A site that mixes positive and negative side chains with greasy ones poses a chemical problem: a binder has to cover the hydrophobic parts without stranding a charge. The site here is on the metal binding domain of Ada from Fulvimarina, and the binder is an antibody Fv. Nothing here has been made or assayed, so every structure and binding effect is a prediction.

Target: MPLQNRVTPEGDFVAHPSRSGLFMGNRGILHDETKQLGSARWRHKHWIICRLVFAGRQREMMSKGAYTELFFLDEAVALAAGHRPCAECRREAFKAFQAAFAGPGKEPMSAKAMDDALHRMRIDKRTKAPSRAGLAAETLPDGAFIRMENESWLILGKNRLRYRPSGYDKTEPRPSGLVPVLTPLPSLAALRNGYRPVLHESATRLSG

Starting design: VH: EVQLQQSGAELVKAGASVKLSCPASGLTSLALQAHWVKQRPEQGLEWIGRIIIGSGDTKFDPKFQGKATITADTSSNTAYLQLSSLTSEDTAVYYCARRSPFTGDYWGQGTTLTVSS VL: DIQMTQSSSSFSVSLGDRVTITCKATEDLDEVLAWYQQKPGSAPRLLISGADDLETGVPSRFSGSGSGKDYTLSITSLQTEDVATYYCQQHLDGYSTFGGGTKLEIK

Folding the sequences together gives this model.
């Protein structure tokens, strides 16, 4: 049975057998001794995007006392879920994101300051649910995720690509008008300022 | 529960080599960074290097390049530290540690190495 | 290579004191910094990761702060069990460096 640790662009944790994801992260210890998730969806504010660090062999996950492993299809999904590049294992990506996050001519923010800013925008404090902004789809940078037709879609050039845990499986024209945007506003700004997230290969196939 | 059971104390002649082991049990699949740390008597901690178990990628402090070799056996979840051309300066306690952004930090009990003339 | 400097090798302290231990790096660490406690005869114990994240089971009298190149470990209301040596450690890009350590001694 697959564990409930695949993260969607909406920030939902789903059980799915796919091993197509390129990245992993954590939000603290969210599981019990039976590997069941409780109601919490984070225990700390340092939501990172790390390289896959296991050899792809069968190994115990969600071990007692260990951080709950979270898996993302690609970096655009992880950004939409409110994560940012890990300063430890992905230093080059972290520095690029940090510079884009601050914007042209501005001093870079510390990792803690960025995480605080992201947290204010990625979670609605009243409901504890992921926050979603409504923005004109025409203005969105490549790498942004939107919600449409009860699906999550990656904005890429003149297209939107439908997310599945196993990869992108459908191309449609980029929409116009206001859409719910899944990607937190500070990360959207980083995308606008030139941060280029690593995308799953299915995005390249569909857009070519 | 996670345990790092380091190999026992070693007494080795100067000029020889030694290979210390650090098998891990109860460890999650994601504690794949195995680190080695040296501590001479009444001195501070010195990072030697680390290996990513699985990929075999290593990094070392420049002081230990050419002195230390770090290897791993993925099937037994064991990390190894080999020290060559031993001198009295190598007399120390050697700790192994496992690190991951997902599992925190686990330390072995240390292995005492004594280099005799 | 990133070097880590702890400004004092030892402090004489009294129970109940507020103790502050500093750590300076030669480069920005982006808060990829840990604090360890070590008692004689034991392996180091992780207290704080990410500069300010207190590890599970560590008393709330411990706290970490700092950014860039300058970091601080604070102990409020020092207890007997807090007498130990404290190390900062950076762990960027797969490398690691420890500070020289700061030993707390009861006067």
């Amino acid at each position: 049975m697959p564990l409930q640790n695949r993260v969607t662009p909406e920030g939902d944790f789903v059980a799915h057998p796919s091993r197509s994801g390129l990245f992993m992260g954590n939000r603290g210890i969210l599981h019990d001794e039976t590997k069941q998730l409780g109601s919490a969806r984070w225990r700390h504010k340092h939501w990172i995007i790390c390289r896959l660090v296991f050899a792809g062999r069968q190994r115990e996950m969600m071990s007692k006392g260990a951080y709950t492993e979270l898996f993302f299809l690609d970096e655009a999904v992880a950004l939409a879920a409110g994560h940012r590049p890990c300063a430890e294992c992905r230093r080059e990506a972290f520095k690029a994101f940090q510079a884009a996050f601050a914007g042209p001519g501005k001093e870079p923010m510390s990792a803690k300051a960025m995480d605080d800013a992201l947290h204010r925008m990625r979670i609605d404090k009243r409901t504890k649910a992921p926050s979603r902004a409504g923005l004109a789809a025409e203005t969105l940078p490549d790498g942004a995720f939107i919600r449409m037709e009860n699906e999550s879609w990656l904005i890429l050039g003149k297209n939107r690509l439908r997310y599945r845990p196993s990869g992108y499986d459908k191309t449609e024209p980029r929409p116009s008008g206001l859409v719910p945007v899944l990607t937190p506003l500070p990360s959207l700004a980083a995308l606008r300022n030139g941060y280029r997230p690593v995308l799953h290969e299915s995005a390249t196939r569909l857009s070519g | 529960e996670v345990q790092l059971q380091q190999s026992g104390a070693e007494l080795v002649k100067a000029g020889a080599s030694v290979k210390l082991s650090c098998p891990a049990s109860g460890l999650t699949s994601l504690a794949l960074q195995a680190h080695w740390v040296k501590q001479r008597p009444e001195q501070g901690l010195e990072w030697i290097g680390r290996i990513i178990i699985g990929s075999g990628d290593t990094k070392f402090d420049p002081k230990f390049q050419g002195k230390a070799t770090i290897t791993a056996d993925t099937s037994s979840n064991t990390a190894y530290l080999q020290l060559s051309s031993l001198t009295s300066e190598d007399t120390a306690v050697y700790y192994c540690a496992r690190r991951s952004p997902f599992t925190g930090d686990y330390w072995g009990q240390g292995t005492t190495l004594t280099v005799s003339s | 290579d990133i070097q880590m400097t702890q400004s004092s090798s030892s402090f004489s302290v009294s129970l109940g004191d507020r103790v502050t231990i500093t750590c300076k790096a030669t480069e920005d660490l982006d808060e990829v910094l840990a604090w360890y406690q070590q008692k004689p005869g034991s392996a180091p114990r992780l207290l704080i990761s990410g500069a300010d994240d207190l590890e599970t089971g560590v008393p709330s009298r411990f706290s970490g702060s700092g950014s860039g190149k300058d970091y601080t470990l604070s102990i409020t209301s020092l207890q007997t069990e807090d007498v130990a040596t404290y190390y900062c450690q950076q762990h960027l890009d797969g490398y690691s460096t420890f500070g020289g350590g700061t030993k707390l001694e009861i006067k």

HC and LC mark the antibody's heavy and light chain residues, numbered sequentially along each chain. Unmarked residues are the target's. Each mutant is built on the current lead and compared with it.

Problem: HC L30 rests on M24 and E69, while LC D30 forms salt bridges with R91 and K95 and touches F94. What does HC L30H + LC D30E do?

Solution: The pair is predicted to be damaging. No reliable binding pose emerges, so neither substitution can be singled out.

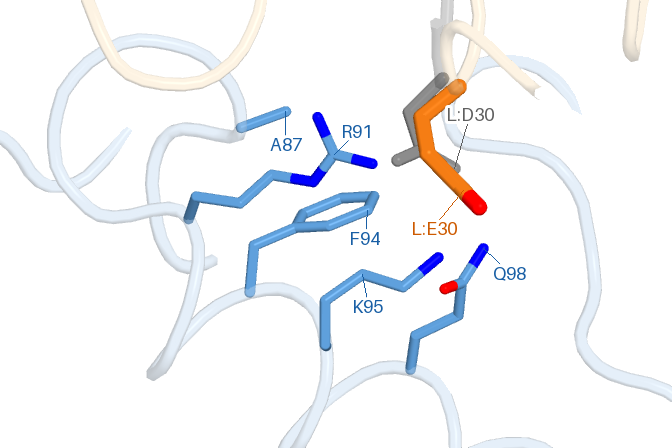
LC D30E near R91, F94 and K95, overlaid on the earlier pose, with the old side chain gray, the new one orange and the target blue. Throughout, dashed lines are the polar contacts of just the one model drawn; the text follows the consensus of the predictions, so the two can differ.

Problem: HC F102 contacts M24, G25, N26, C50 and E69 and shares a backbone hydrogen bond with Y67. LC D93 lies against R91. How does HC F102T + LC D93K fare?

Solution: The prediction is severe damage, with no dependable pose. Losing a large ring and reversing a charge could each contribute.

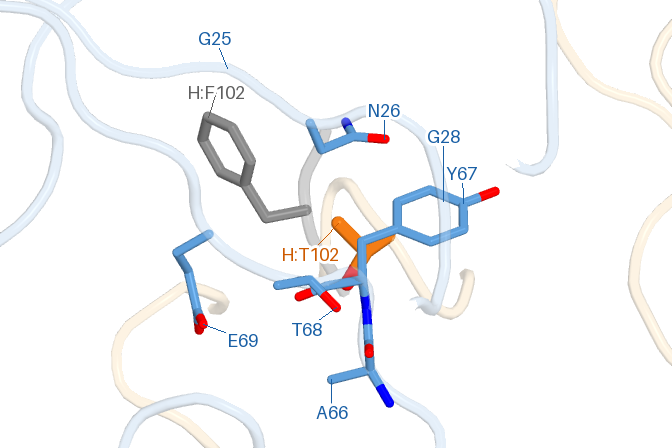
HC F102T near N26, Y67 and E69, overlaid on the earlier pose.

Problem: LC V32 sits against A87 and E88. What about LC V32K?

Solution: It is predicted to be highly damaging, and the pose becomes uncertain. Lysine might have paired with E88, but is perhaps too long here, or too near positive R91.

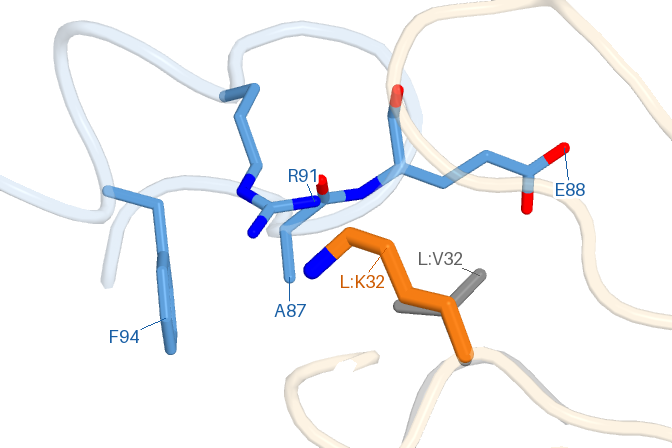
LC V32K near A87, E88 and R91, overlaid on the earlier pose.

Problem: HC L30 contacts M24 and E69, and HC Y106 grazes G65 and A66. What follows from HC L30W + HC Y106T?

Solution: Damage is predicted, again without a trustworthy pose. Both mutants that replace this leucine with a ring suffer, but each carries a second substitution.

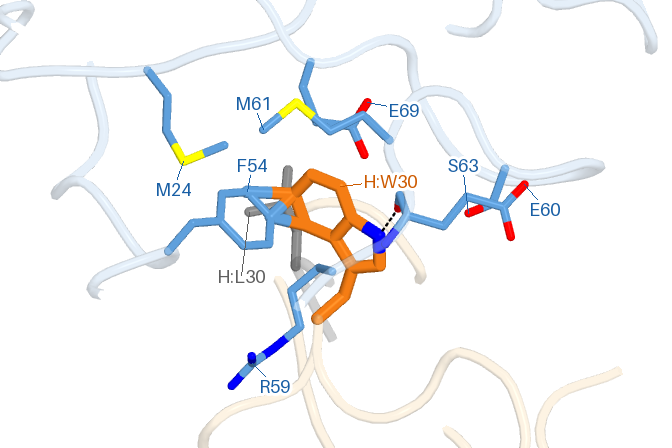
HC L30W near M24, F54 and E69.

Problem: LC D93 lies against R91. What does LC D93K do alone?

Solution: By itself it is predicted to be severely damaging, leaving no convincing pose. Repulsion between lysine and R91 is the likely cause. This could account for the earlier double mutant, so the effect of HC F102T remains unknown.

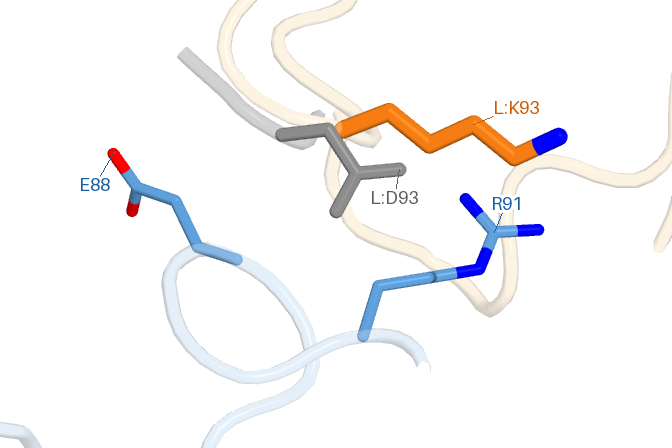
LC D93K near E88 and R91, overlaid on the earlier pose.

Problem: HC F102 has its ring among M24, G25, N26, C50 and E69. How does HC F102Y compare?

Solution: Tyrosine is predicted to be advantageous, and this mutant becomes the current lead. It keeps M24 and C50 and hydrogen bonds to the R51 backbone, suggesting that the hydroxyl finds a polar partner. HC L32 picks up A55 and HC P101 picks up E88, though LC H91 loses its hydrogen bond to E88.

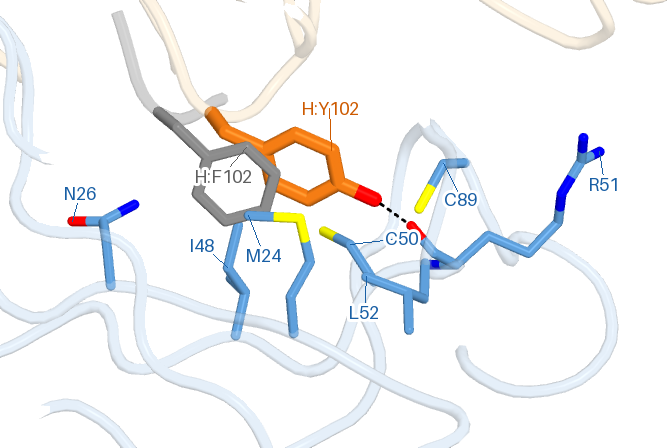
HC F102Y near M24, C50 and R51.

Problem: LC D30 pairs with R91 and K95, and LC L92 leans on R91. What happens with LC D30T + LC L92P?

Solution: Heavy damage is predicted, and no clear pose is found. Threonine cannot form the salt bridges and proline may distort the loop; either could be responsible.

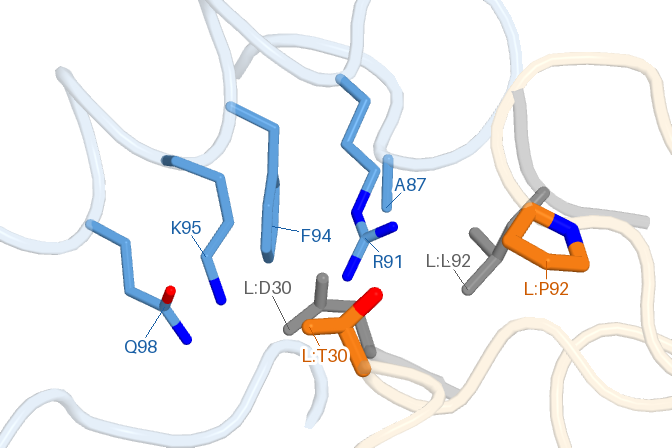
LC D30T + LC L92P near R91, F94 and K95, overlaid on the earlier pose.

Problem: HC G54 has no consistent target contact. What does HC G54A change?

Solution: It is predicted to be tolerated, without displacing the lead. The methyl only brushes F54 and A55, probably too lightly to matter, and the HC P101 backbone regains a hydrogen bond to N26 seen in the starting design.

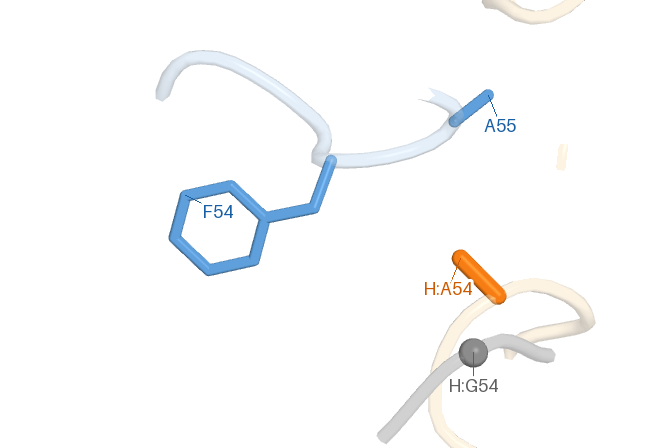
HC G54A near F54 and A55.

Problem: Neither HC T103 nor HC G104 holds a lasting target contact. What comes of HC T103S + HC G104P?

Solution: Together they are predicted to be advantageous, and both enter the lead. Proline rests on Y67, serine grazes N26 and Y67, and HC Y102 trades M24 and C50 for I48 and C86. Proline may stiffen the loop in a useful shape, although the credit cannot be divided.

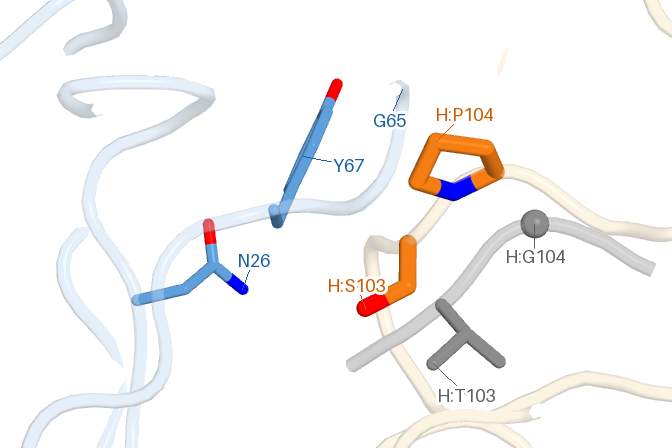
HC T103S + HC G104P near N26, G65 and Y67.

Problem: HC S100 has no regular partner on the target. What is the effect of HC S100D?

Solution: The substitution is predicted to be tolerated, and the lead stands. Aspartate touches Y67 and hydrogen bonds to it, a gain perhaps offset by the cost of drawing a charge out of water.

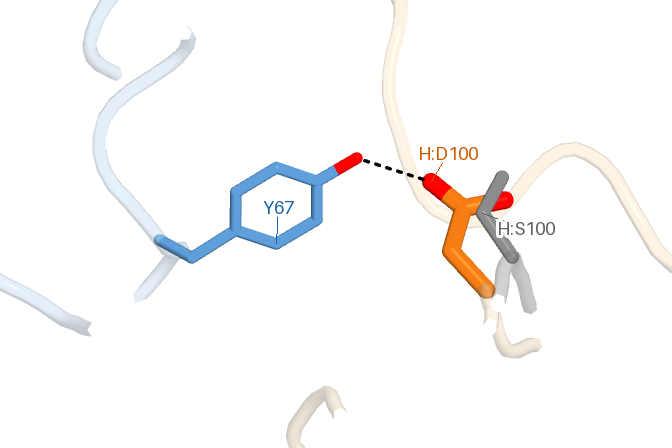
HC S100D beside Y67.

Problem: HC G26 skims S63, and LC D93 now forms a salt bridge with R91. How does HC G26L + LC D93E do?

Solution: Predicted binding holds about level, so the pair is tolerated but not kept. Leucine finds no stable contact. Glutamate lies against R91 without the salt bridge and makes a backbone hydrogen bond with E88, while HC P101 and HC Y102 lose C86. Given the lysine result, charge seems to matter more here than length.

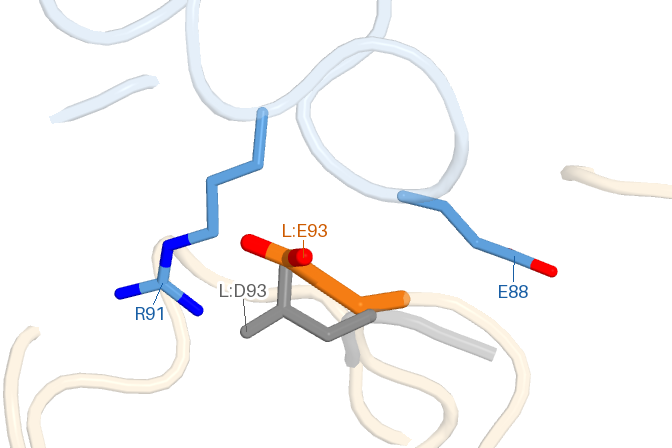
LC D93E near E88 and R91.

Problem: HC A31 and HC S100 both lack persistent contacts. What does HC A31T + HC S100D bring?

Solution: This combination is predicted to be advantageous and takes over as the lead. Threonine fits against V53, Y67 and E69 and hydrogen bonds to E69; aspartate again bonds to Y67. New hydrogen bonds link HC S29 to E69, HC S55 to V53 and HC P101 to N26, while HC L30, HC L32 and HC P101 each shed a packing contact. Since HC S100D alone was neutral, threonine probably drives the gain, possibly with aspartate's help. Its methyl and hydroxyl suit a partly greasy, partly acidic patch.

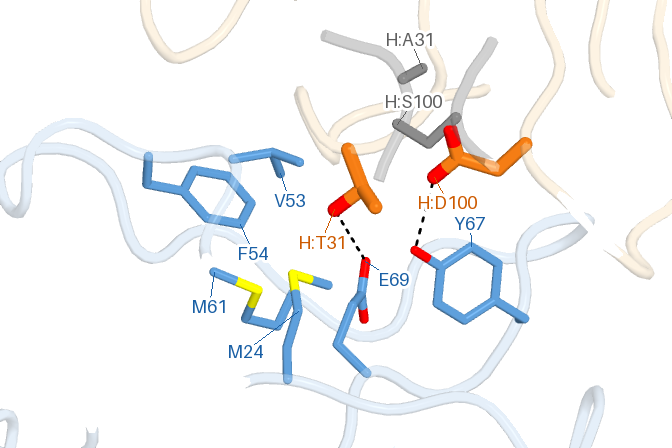
HC A31T + HC S100D near V53, Y67 and E69.

Problem: LC E31 contacts S110 and A111 and hydrogen bonds to the backbone of A111 and K112. What about LC E31V?

Solution: Valine is predicted to be very damaging. It hardly reaches A111 and K112, and LC D30 loses its packing against K95. Glutamate likely accepts hydrogen bonds from backbone NH groups at the start of a helix, which valine's side chain cannot do.

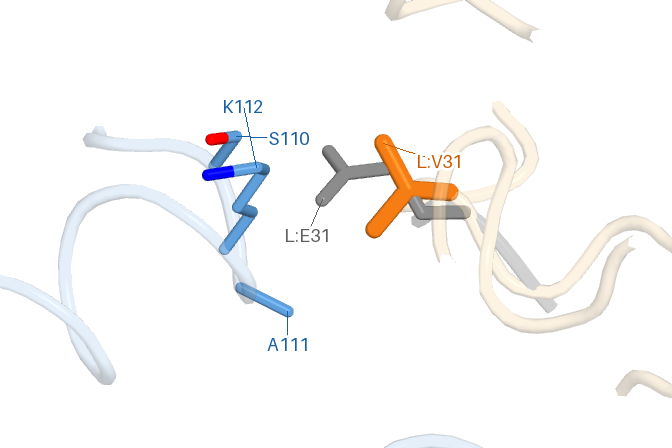
LC E31V near S110, A111 and K112.

Problem: HC D100 hydrogen bonds to Y67. HC Y102 now sits against H44, H46 and I48, its backbone bonded to N26. How does HC D100T + HC Y102F turn out?

Solution: The predicted effect is damaging. Threonine touches Y67 without the hydrogen bond, and phenylalanine keeps all of tyrosine's contacts. The lost bond is a suspect, but adding it earlier made little difference, whereas tyrosine did beat phenylalanine. The contacts do not settle it.

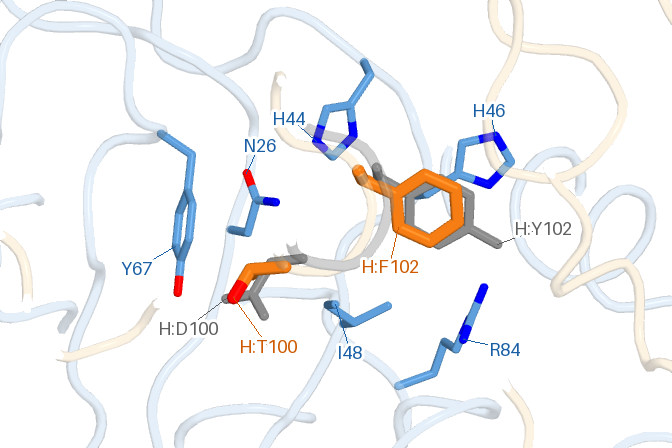
HC D100T + HC Y102F near H44, H46, I48 and Y67.

Problem: HC R99 forms a salt bridge with E88. What does HC R99H do?

Solution: It is predicted to be strongly damaging. Histidine still touches and hydrogen bonds to E88, but HC T28 loses a hydrogen bond to S63, and HC S29 and HC T31 lose theirs to E69. A shorter, mostly neutral side chain apparently cannot anchor the heavy chain as arginine does.

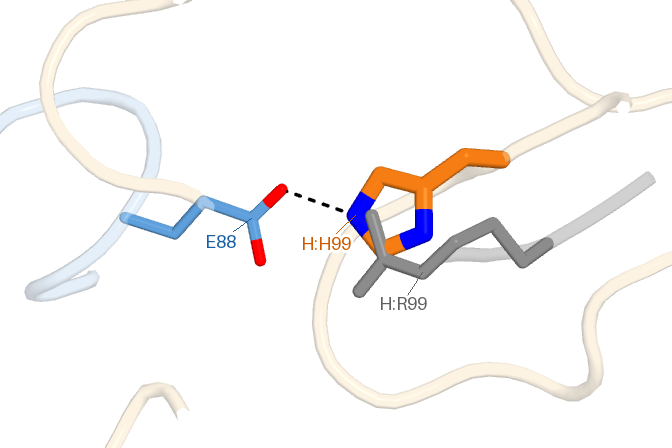
HC R99H beside E88.

Problem: HC G54 brushes V53, F54 and A55. HC P101 contacts I48 and E88, its backbone bonded to N26. What results from HC G54F + HC P101F?

Solution: Major damage is predicted. HC F54 meets R57 and R59, and HC F101 contacts E88 and C89 but not N26 or I48. HC S29 and HC T31 lose their hold on E69. Either ring may be bulky enough to shift the loops.

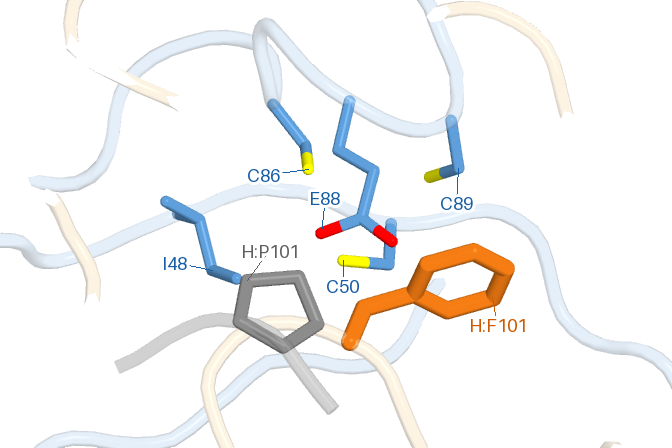
HC P101F near I48, E88 and C89.

The best design overall carries HC A31T + HC S100D + HC F102Y + HC T103S + HC G104P, with the light chain unchanged. It is predicted to bind far better than the start, through a confidently modelled interface.

Final design: VH: EVQLQQSGAELVKAGASVKLSCPASGLTSLTLQAHWVKQRPEQGLEWIGRIIIGSGDTKFDPKFQGKATITADTSSNTAYLQLSSLTSEDTAVYYCARRDPYSPDYWGQGTTLTVSS VL: DIQMTQSSSSFSVSLGDRVTITCKATEDLDEVLAWYQQKPGSAPRLLISGADDLETGVPSRFSGSGSGKDYTLSITSLQTEDVATYYCQQHLDGYSTFGGGTKLEIK

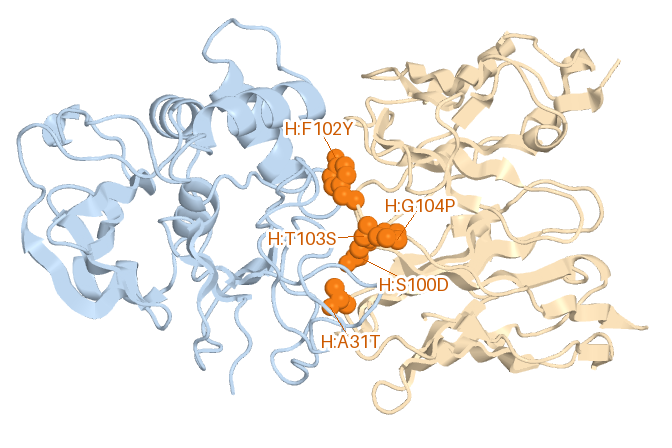
The final complex, with the target pale blue, the binder pale orange and the changed side chains as orange spheres.

For this target, the predictions favor an acidic light chain: LC D30 facing R91 and K95, LC E31 on the A111 and K112 backbone, and aspartate or glutamate at LC 93 beside R91. Compact LC V32 suits A87 and E88. On the heavy chain they favor arginine at HC 99 for E88, threonine at HC 31 for E69, tyrosine at HC 102 against H44, H46 and I48, and HC D100 with the HC S103 and HC P104 pair around Y67. They argue against lysine at LC 32 or LC 93, a hydrophobic replacement for LC E31, weakening the charge at HC 99, and placing large rings at HC 54 and HC 101 together.